# Side-chain swaps in a minibinder against a DM13 domain protein

The starting design is a 63-residue helical minibinder, modelled against a DM13 domain-containing protein from Alphaproteobacteria.

Target sequence: MAATTFSITSAHAGGSVSKGSFEGRSDHITTGNVEIKKASDGSYIVILADNFSLDGAPDPKLAFGKDGVDKSTIFAPLKSKTGKQEYSLPASINPANFNEIYVWCEKFDVPLGVASLK

Starting binder: DPDELYPRFFRAWRAAGGRPREASQWVRRNRRAMARVLRREGLSRREVREFLADLRSAFAAMA

Backbone model:
Amino acid sequence: MAATTFSITSAHAGGSVSKGSFEGRSDHITTGNVEIKKASDGSYIVILADNFSLDGAPDPKLAFGKDGVDKSTIFAPLKSKTGKQEYSLPASINPANFNEIYVWCEKFDVPLGVASLK
Amino acid sequence: DPDELYPRFFRAWRAAGGRPREASQWVRRNRRAMARVLRREGLSRREVREFLADLRSAFAAMA
């Protein structure tokens, strides 16, 4: 009687950690989906979806927050005002410590958009 | 600190009802007052000129 051993090797190469949708701030229209994934090497990746759009601003940056922006977490200039973009997070930022991601105007010190992360 | 002046002037522009298409006009109307603030912060006359030109461009980009 042969016992059938079912071994499931699931190569789950990174999974969704959190996600959200942008809402505009400071009279800007900022829309689109964002997702944070853990890569197979253990680092985190921020993914702006192909529906991402910012209507404009000088000096837009990405940052995290928890009930407001944490300006010490500004990690990258925005690569494009629209479309799919990916960002590797520096090891100093653990996205689990935050419940918001911002499109931040560093020059004027104001939010351009905020996404609540779930 | 001169880096704090960009958000200060932006807030003043917004408090005055600033609209994107009116940014250059607002900066022009307020040039002397802004220059006095910038000079008190230690900017030279050349640095004031450069700051206000950059500010006008940055305000226009917020349109």

The binder uses its first and third helices to surround the target's F108, a loop residue. From helix 1, the binder's Y6, P7 and F10 all touch that ring and also reach the target's K107, D109 and V110, respectively. Further along, binder R14 forms a salt bridge with target D27.

From helix 3, the binder's L55, A58 and F59 also meet target F108, while binder D54 pairs with target K107 and binder A61 makes a backbone-to-backbone hydrogen bond with target A57. Just past the helix, binder M62 lies among the target's H28, A57, P58, F108 and L112.

All structures and statements about binding here come from computed predictions of the interface, with no experiment behind them. Each variant is made from the running best and compared with it.

## F10Y

The binder's F10, on helix 1, rests against target F108 and V110, and this swap adds a hydroxyl to its ring. The change is predicted to strengthen binding greatly, so F10Y enters the running best. Y10 touches the same residues as before, which leaves the gain unexplained by contacts. One possibility is that a polar tip suits the surroundings while the ring preserves the packing.

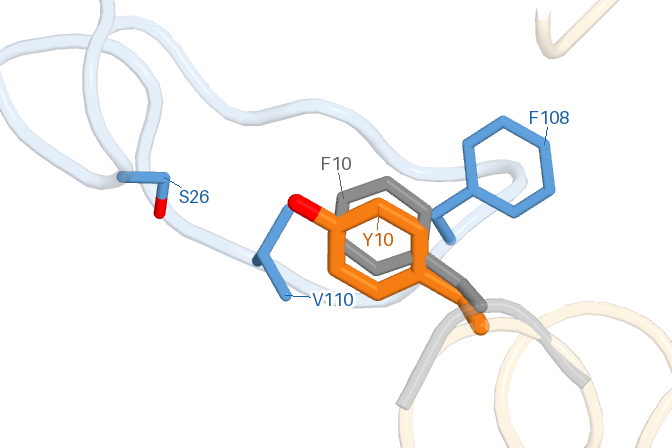
F10Y near target S26, F108 and V110, with the old side chain in gray, the new one in orange and the target's residues in blue. In every panel, a dashed line is a polar contact in that particular model; the discussion ignores those that don't recur across predictions.

## F59P

In helix 3, proline replaces the binder's F59, which leans on target F108. Predicted affinity falls steeply, and the variant has no reliable placement on the target. Proline lacks the backbone NH that a helical hydrogen bond needs, so it probably distorts the end of the helix as well as removing the ring.

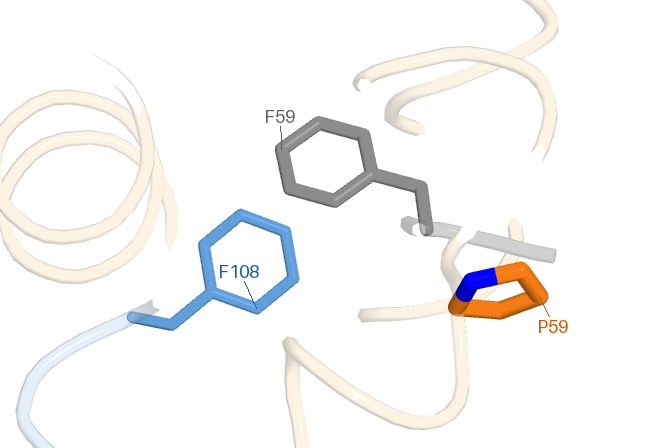
F59P laid onto the earlier design's pose, beside target F108.

## P7E

The binder's P7 sits in helix 1 against target F108 and D109, and here it becomes glutamate. This variant is predicted to bind far worse, with no convincing bound arrangement. A likely reason is that a compact nonpolar contact gives way to a negative charge beside the target's own acidic D109.

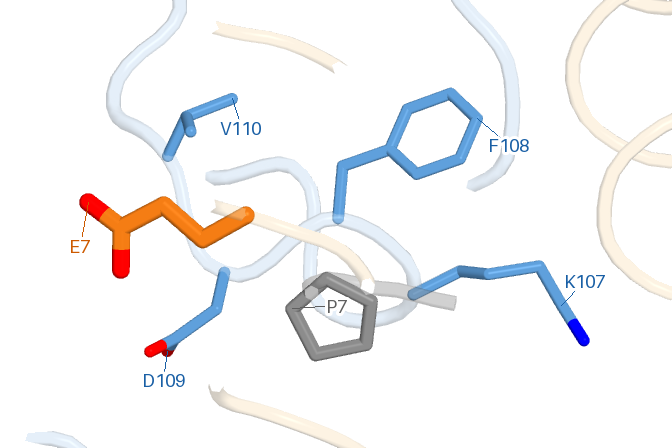
P7E with target K107, F108, D109 and V110.

## Y6E

Glutamate goes in for the binder's Y6, a helix 1 residue lying along target K107 and F108. The swap is expected to hurt badly, and the binder's position becomes uncertain. Although glutamate could in principle pair with the lysine, that apparently cannot replace the broad surface of a tyrosine.

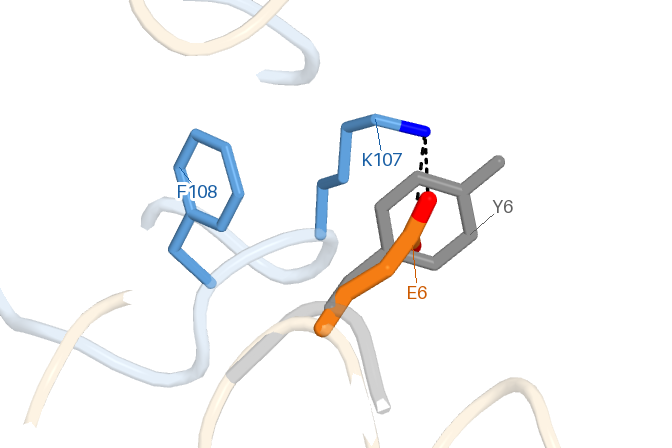
Y6E next to target K107 and F108.

## F59Y

This swap puts a hydroxyl on the binder's F59, whose ring contacts target F108. It is predicted to diminish binding sharply, and no dependable complex emerges. The site may have no room for a longer side chain, or no partner for a polar group.

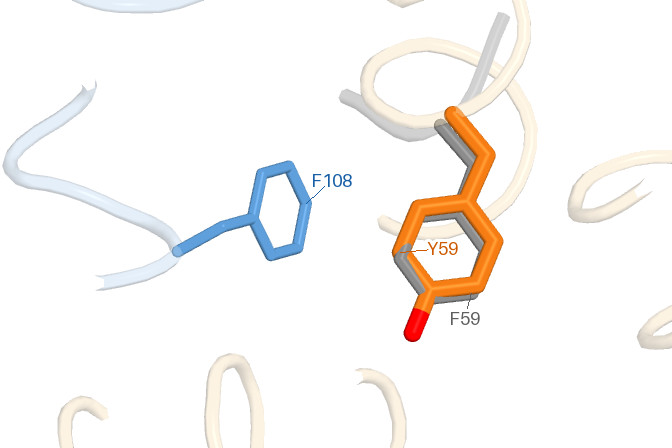
F59Y alongside target F108.

## P7F

Phenylalanine takes the place of binder P7, next to target F108 and D109. The result is a large fall in predicted affinity, without a well-defined binding mode. Since a charged and a nonpolar replacement both fare poorly, size or proline's particular shape probably matters where helix 1 approaches the target.

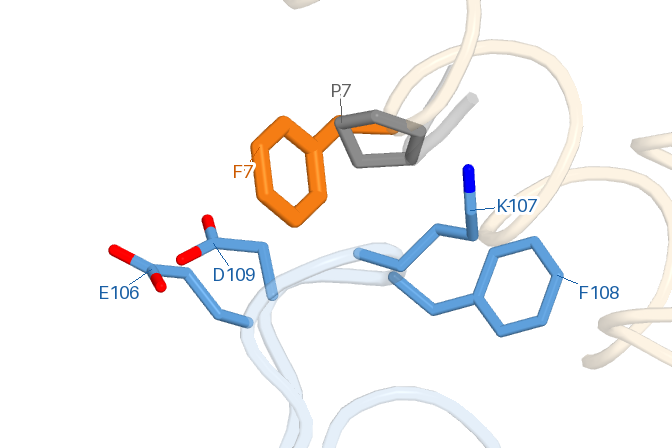
P7F superimposed on the earlier design's pose, with target E106, K107, F108 and D109.

## Y6H

Histidine offers a different ring at binder position 6, where tyrosine meets target K107 and F108. Binding is predicted to weaken greatly, and the variant cannot be placed with confidence. The smaller, more polar ring may cover these target side chains too poorly.

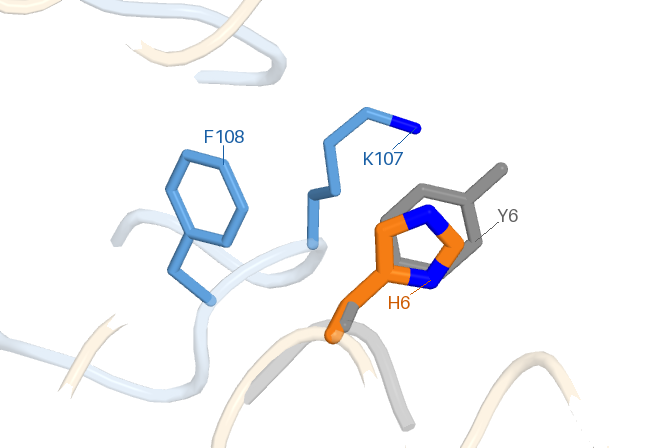
Y6H beside target K107 and F108.

## M62D

In the running best, the binder's M62 reaches from the C-terminal loop to target H28, A57, P58 and F108. Changing it to aspartate is expected to hurt severely. No trustworthy pose results, plausibly because a short, charged side chain is costly to bury in this largely nonpolar pocket and cannot fill it.

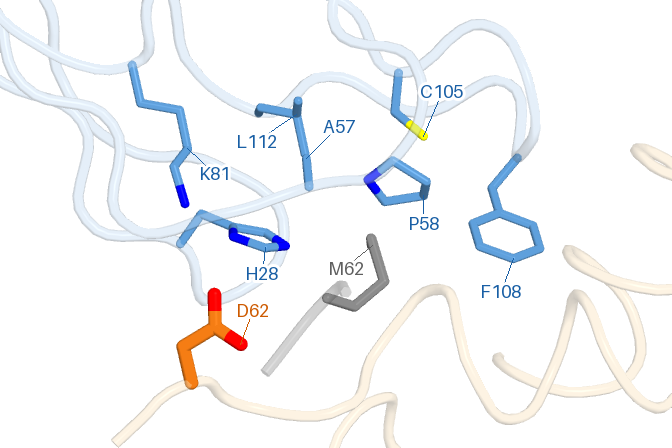
M62D laid onto the earlier design's pose, among target H28, A57, P58, K81, C105, F108 and L112.

## E22N

The binder's E22 lies in a loop and has no lasting contact with the target. With asparagine there, predicted affinity rises, and E22N joins F10Y in the running best. N22 makes no steady contact either, so the interface offers no direct explanation. An effect on loop conformation or overall charge is possible.

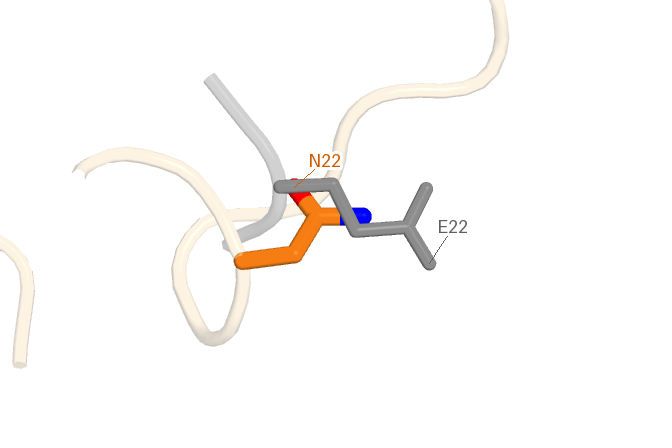
E22N, with no target residue near enough to be drawn.

## F59L

Leucine replaces the ring of binder F59, which sits against target F108. The swap is predicted to boost binding and is carried forward with F10Y and E22N.

L59 still touches target F108. Nearby, binder A63 gains a contact with target D55, while binder A61 loses its packing against target P58. Taken with the proline and tyrosine results, this suggests a snug site that prefers a modest, helix-friendly hydrophobe, which may let the C-terminus settle differently.

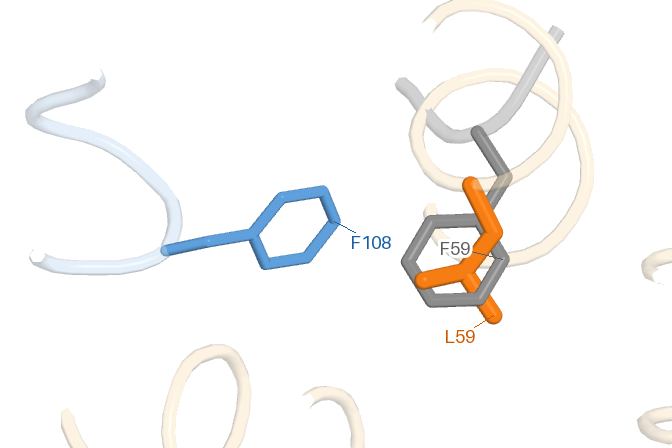
F59L against target F108.

## M62L

The binder's M62 now contacts target H28, A57, P58, C105, F108 and L112, and this variant makes it leucine. It is predicted to bind much worse, and its placement is unreliable. Leucine is about as large as methionine and also nonpolar, so shape is the likely issue: a branched chain may not thread in where a slender, flexible one does.

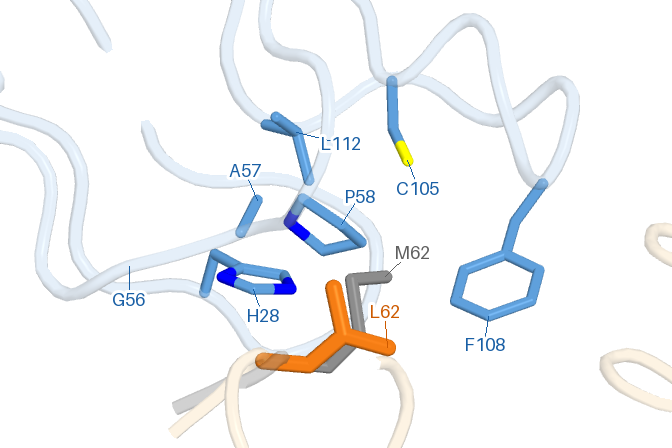
M62L overlaid on the earlier design's pose, with target H28, G56, A57, P58, C105, F108 and L112.

## M62I

Isoleucine stands in for binder M62 in the same pocket beside target H28 and F108. Predicted affinity drops a long way. I62 keeps target A57 and P58 but no longer reaches H28, C105, F108 or L112, and binder A63 loses target D55. Shorter and branched close to the backbone, isoleucine seems to stop at the rim.

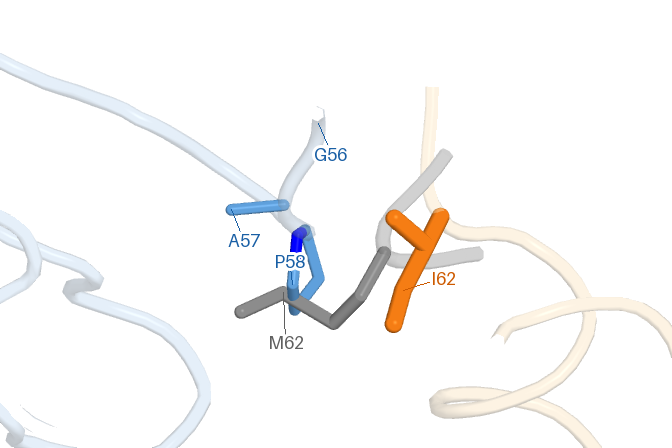
M62I with the old binder laid onto the new pose, near target G56, A57 and P58.

## Y10L

Here the binder's Y10, which covers target F108 and V110, becomes leucine. This is predicted to weaken binding considerably.

The binder shifts, and L10 lands on target D27 and H28. Binder P7 leaves target F108 and D109 for S26, while binder Y6 trades its contact with target K107 for a hydrogen bond to H28. The binder's D3 also ends up near the like charge of target D109. An aromatic ring at position 10 probably helps hold helix 1 in register.

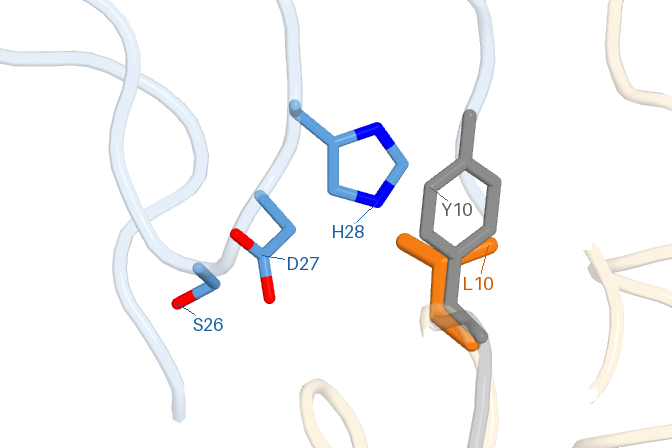
Y10L with the old binder placed on the new pose, beside target S26, D27 and H28.

## Y10F

This swap returns binder Y10, on target F108 and V110, to the starting phenylalanine while keeping N22 and L59. It is expected to hurt a great deal. The ring keeps both neighbours, although binder A63 loses its contact with target D55. The result agrees with F10Y: the hydroxyl is favored in both backgrounds, for reasons the contacts do not reveal.

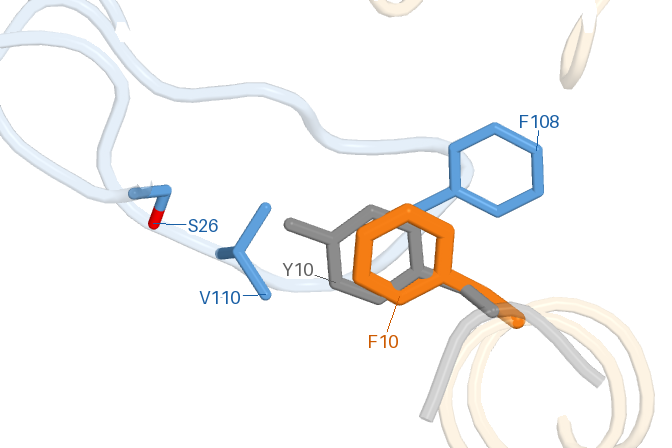
Y10F with target S26, F108 and V110.

## M62H

Histidine is swapped in for binder M62, whose neighbours include target P58, C105 and L112. Predicted affinity falls sharply, and the bound geometry is left in doubt. A rigid, polar ring is probably a poor match for a space that takes a flexible thioether.

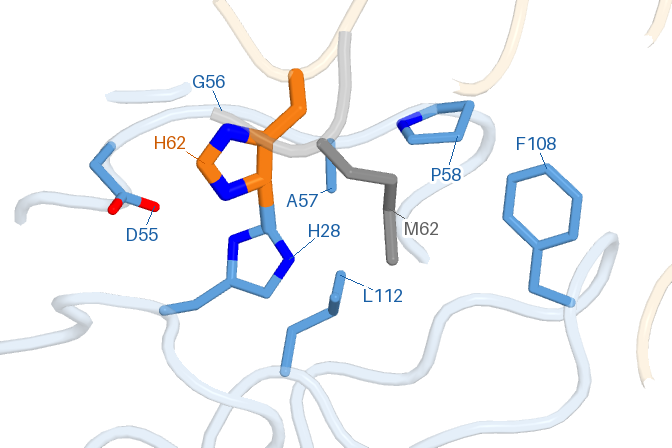
M62H among target H28, D55, G56, A57, P58, F108 and L112.

## Y6F

The binder's Y6, against target K107 and F108, has its hydroxyl removed. The change is predicted to diminish binding greatly. F6 retains both contacts, and the only one lost is the distant one between binder A63 and target D55, which hardly explains so large an effect. With the glutamate and histidine results, it suggests that this position needs both the ring and the hydroxyl.

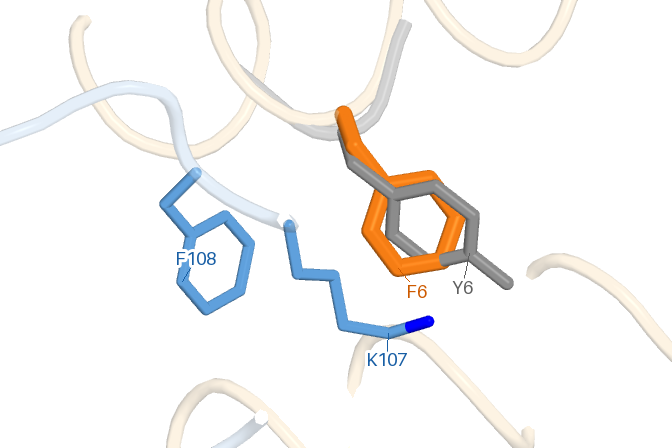
Y6F alongside target K107 and F108.

## R14K

In the running best, binder R14 on helix 1 forms a salt bridge with target D27 and a hydrogen bond to the backbone of target S26. Lysine leaves predicted affinity about the same, and the running best keeps arginine. K14 holds the salt bridge without the hydrogen bond, suggesting that the latter adds little.

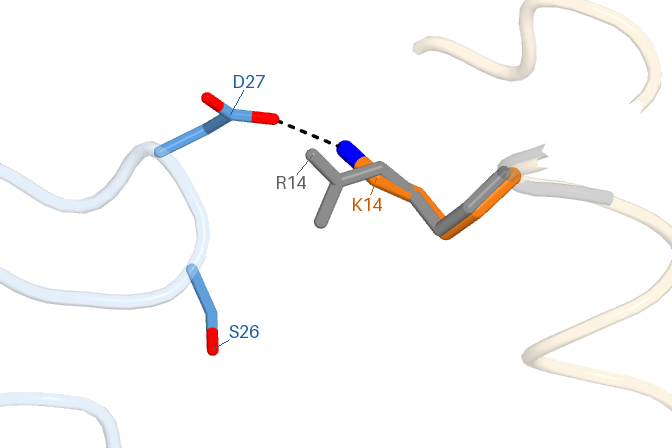
R14K near target S26 and D27.

## M62Q

Glutamine, unbranched and similar in length, replaces binder M62 in the pocket lined by target H28, C105, F108 and L112. The variant is predicted to bind far worse.

Q62 only grazes target G56, A57 and K81, and the binder moves. Its Y10 picks up target H28 and P58, and its R14 exchanges the salt bridge with target D27 for a hydrogen bond to that residue's backbone. Binder P7 comes off target F108, and binder A58 off target P58. The polar amide likely resists burial, so length alone appears insufficient.

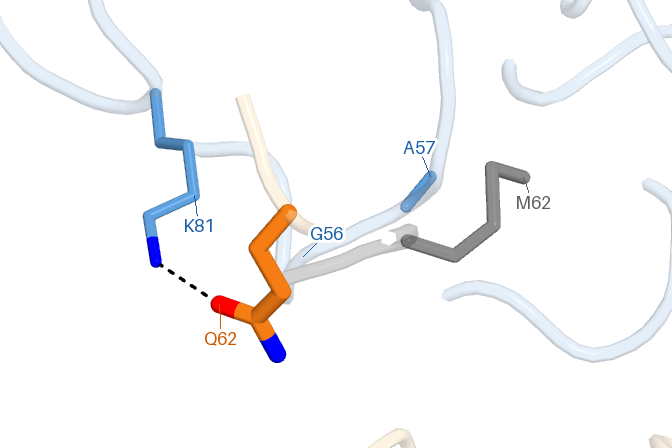
M62Q with the old binder overlaid on the new pose, near target G56, A57 and K81.

## F10Y/E22N/F59L and what the target wants

The best design overall is F10Y/E22N/F59L. It is predicted to bind far better than the start, and its interface is modelled with confidence.

Final binder: DPDELYPRFYRAWRAAGGRPRNASQWVRRNRRAMARVLRREGLSRREVREFLADLRSALAAMA

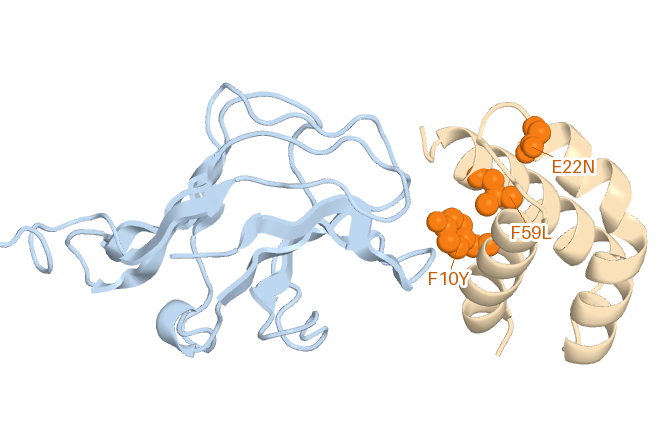
The whole final complex, with the target in pale blue, the binder in pale orange and the F10Y/E22N/F59L side chains as orange spheres.

The predictions favor a binder that encloses target F108 with closely fitted side chains. On binder helix 1, that means tyrosine at both 6 and 10, where even phenylalanine is much poorer, and a compact proline at 7. On helix 3, leucine is preferred at 59. The binder's L55 and A58 complete the enclosure and its D54 pairs with target K107, though none of these is varied here.

Binder position 62 favors methionine, whose long, unbranched, nonpolar chain reaches target H28, C105 and L112. At binder position 14, either arginine or lysine can partner target D27, and away from the interface asparagine is preferred to glutamate at 22.

In the binder, the predictions argue against acidic residues at 6, 7 or 62, a bulky ring at 7, proline or tyrosine at 59, and branched or polar substitutes for M62.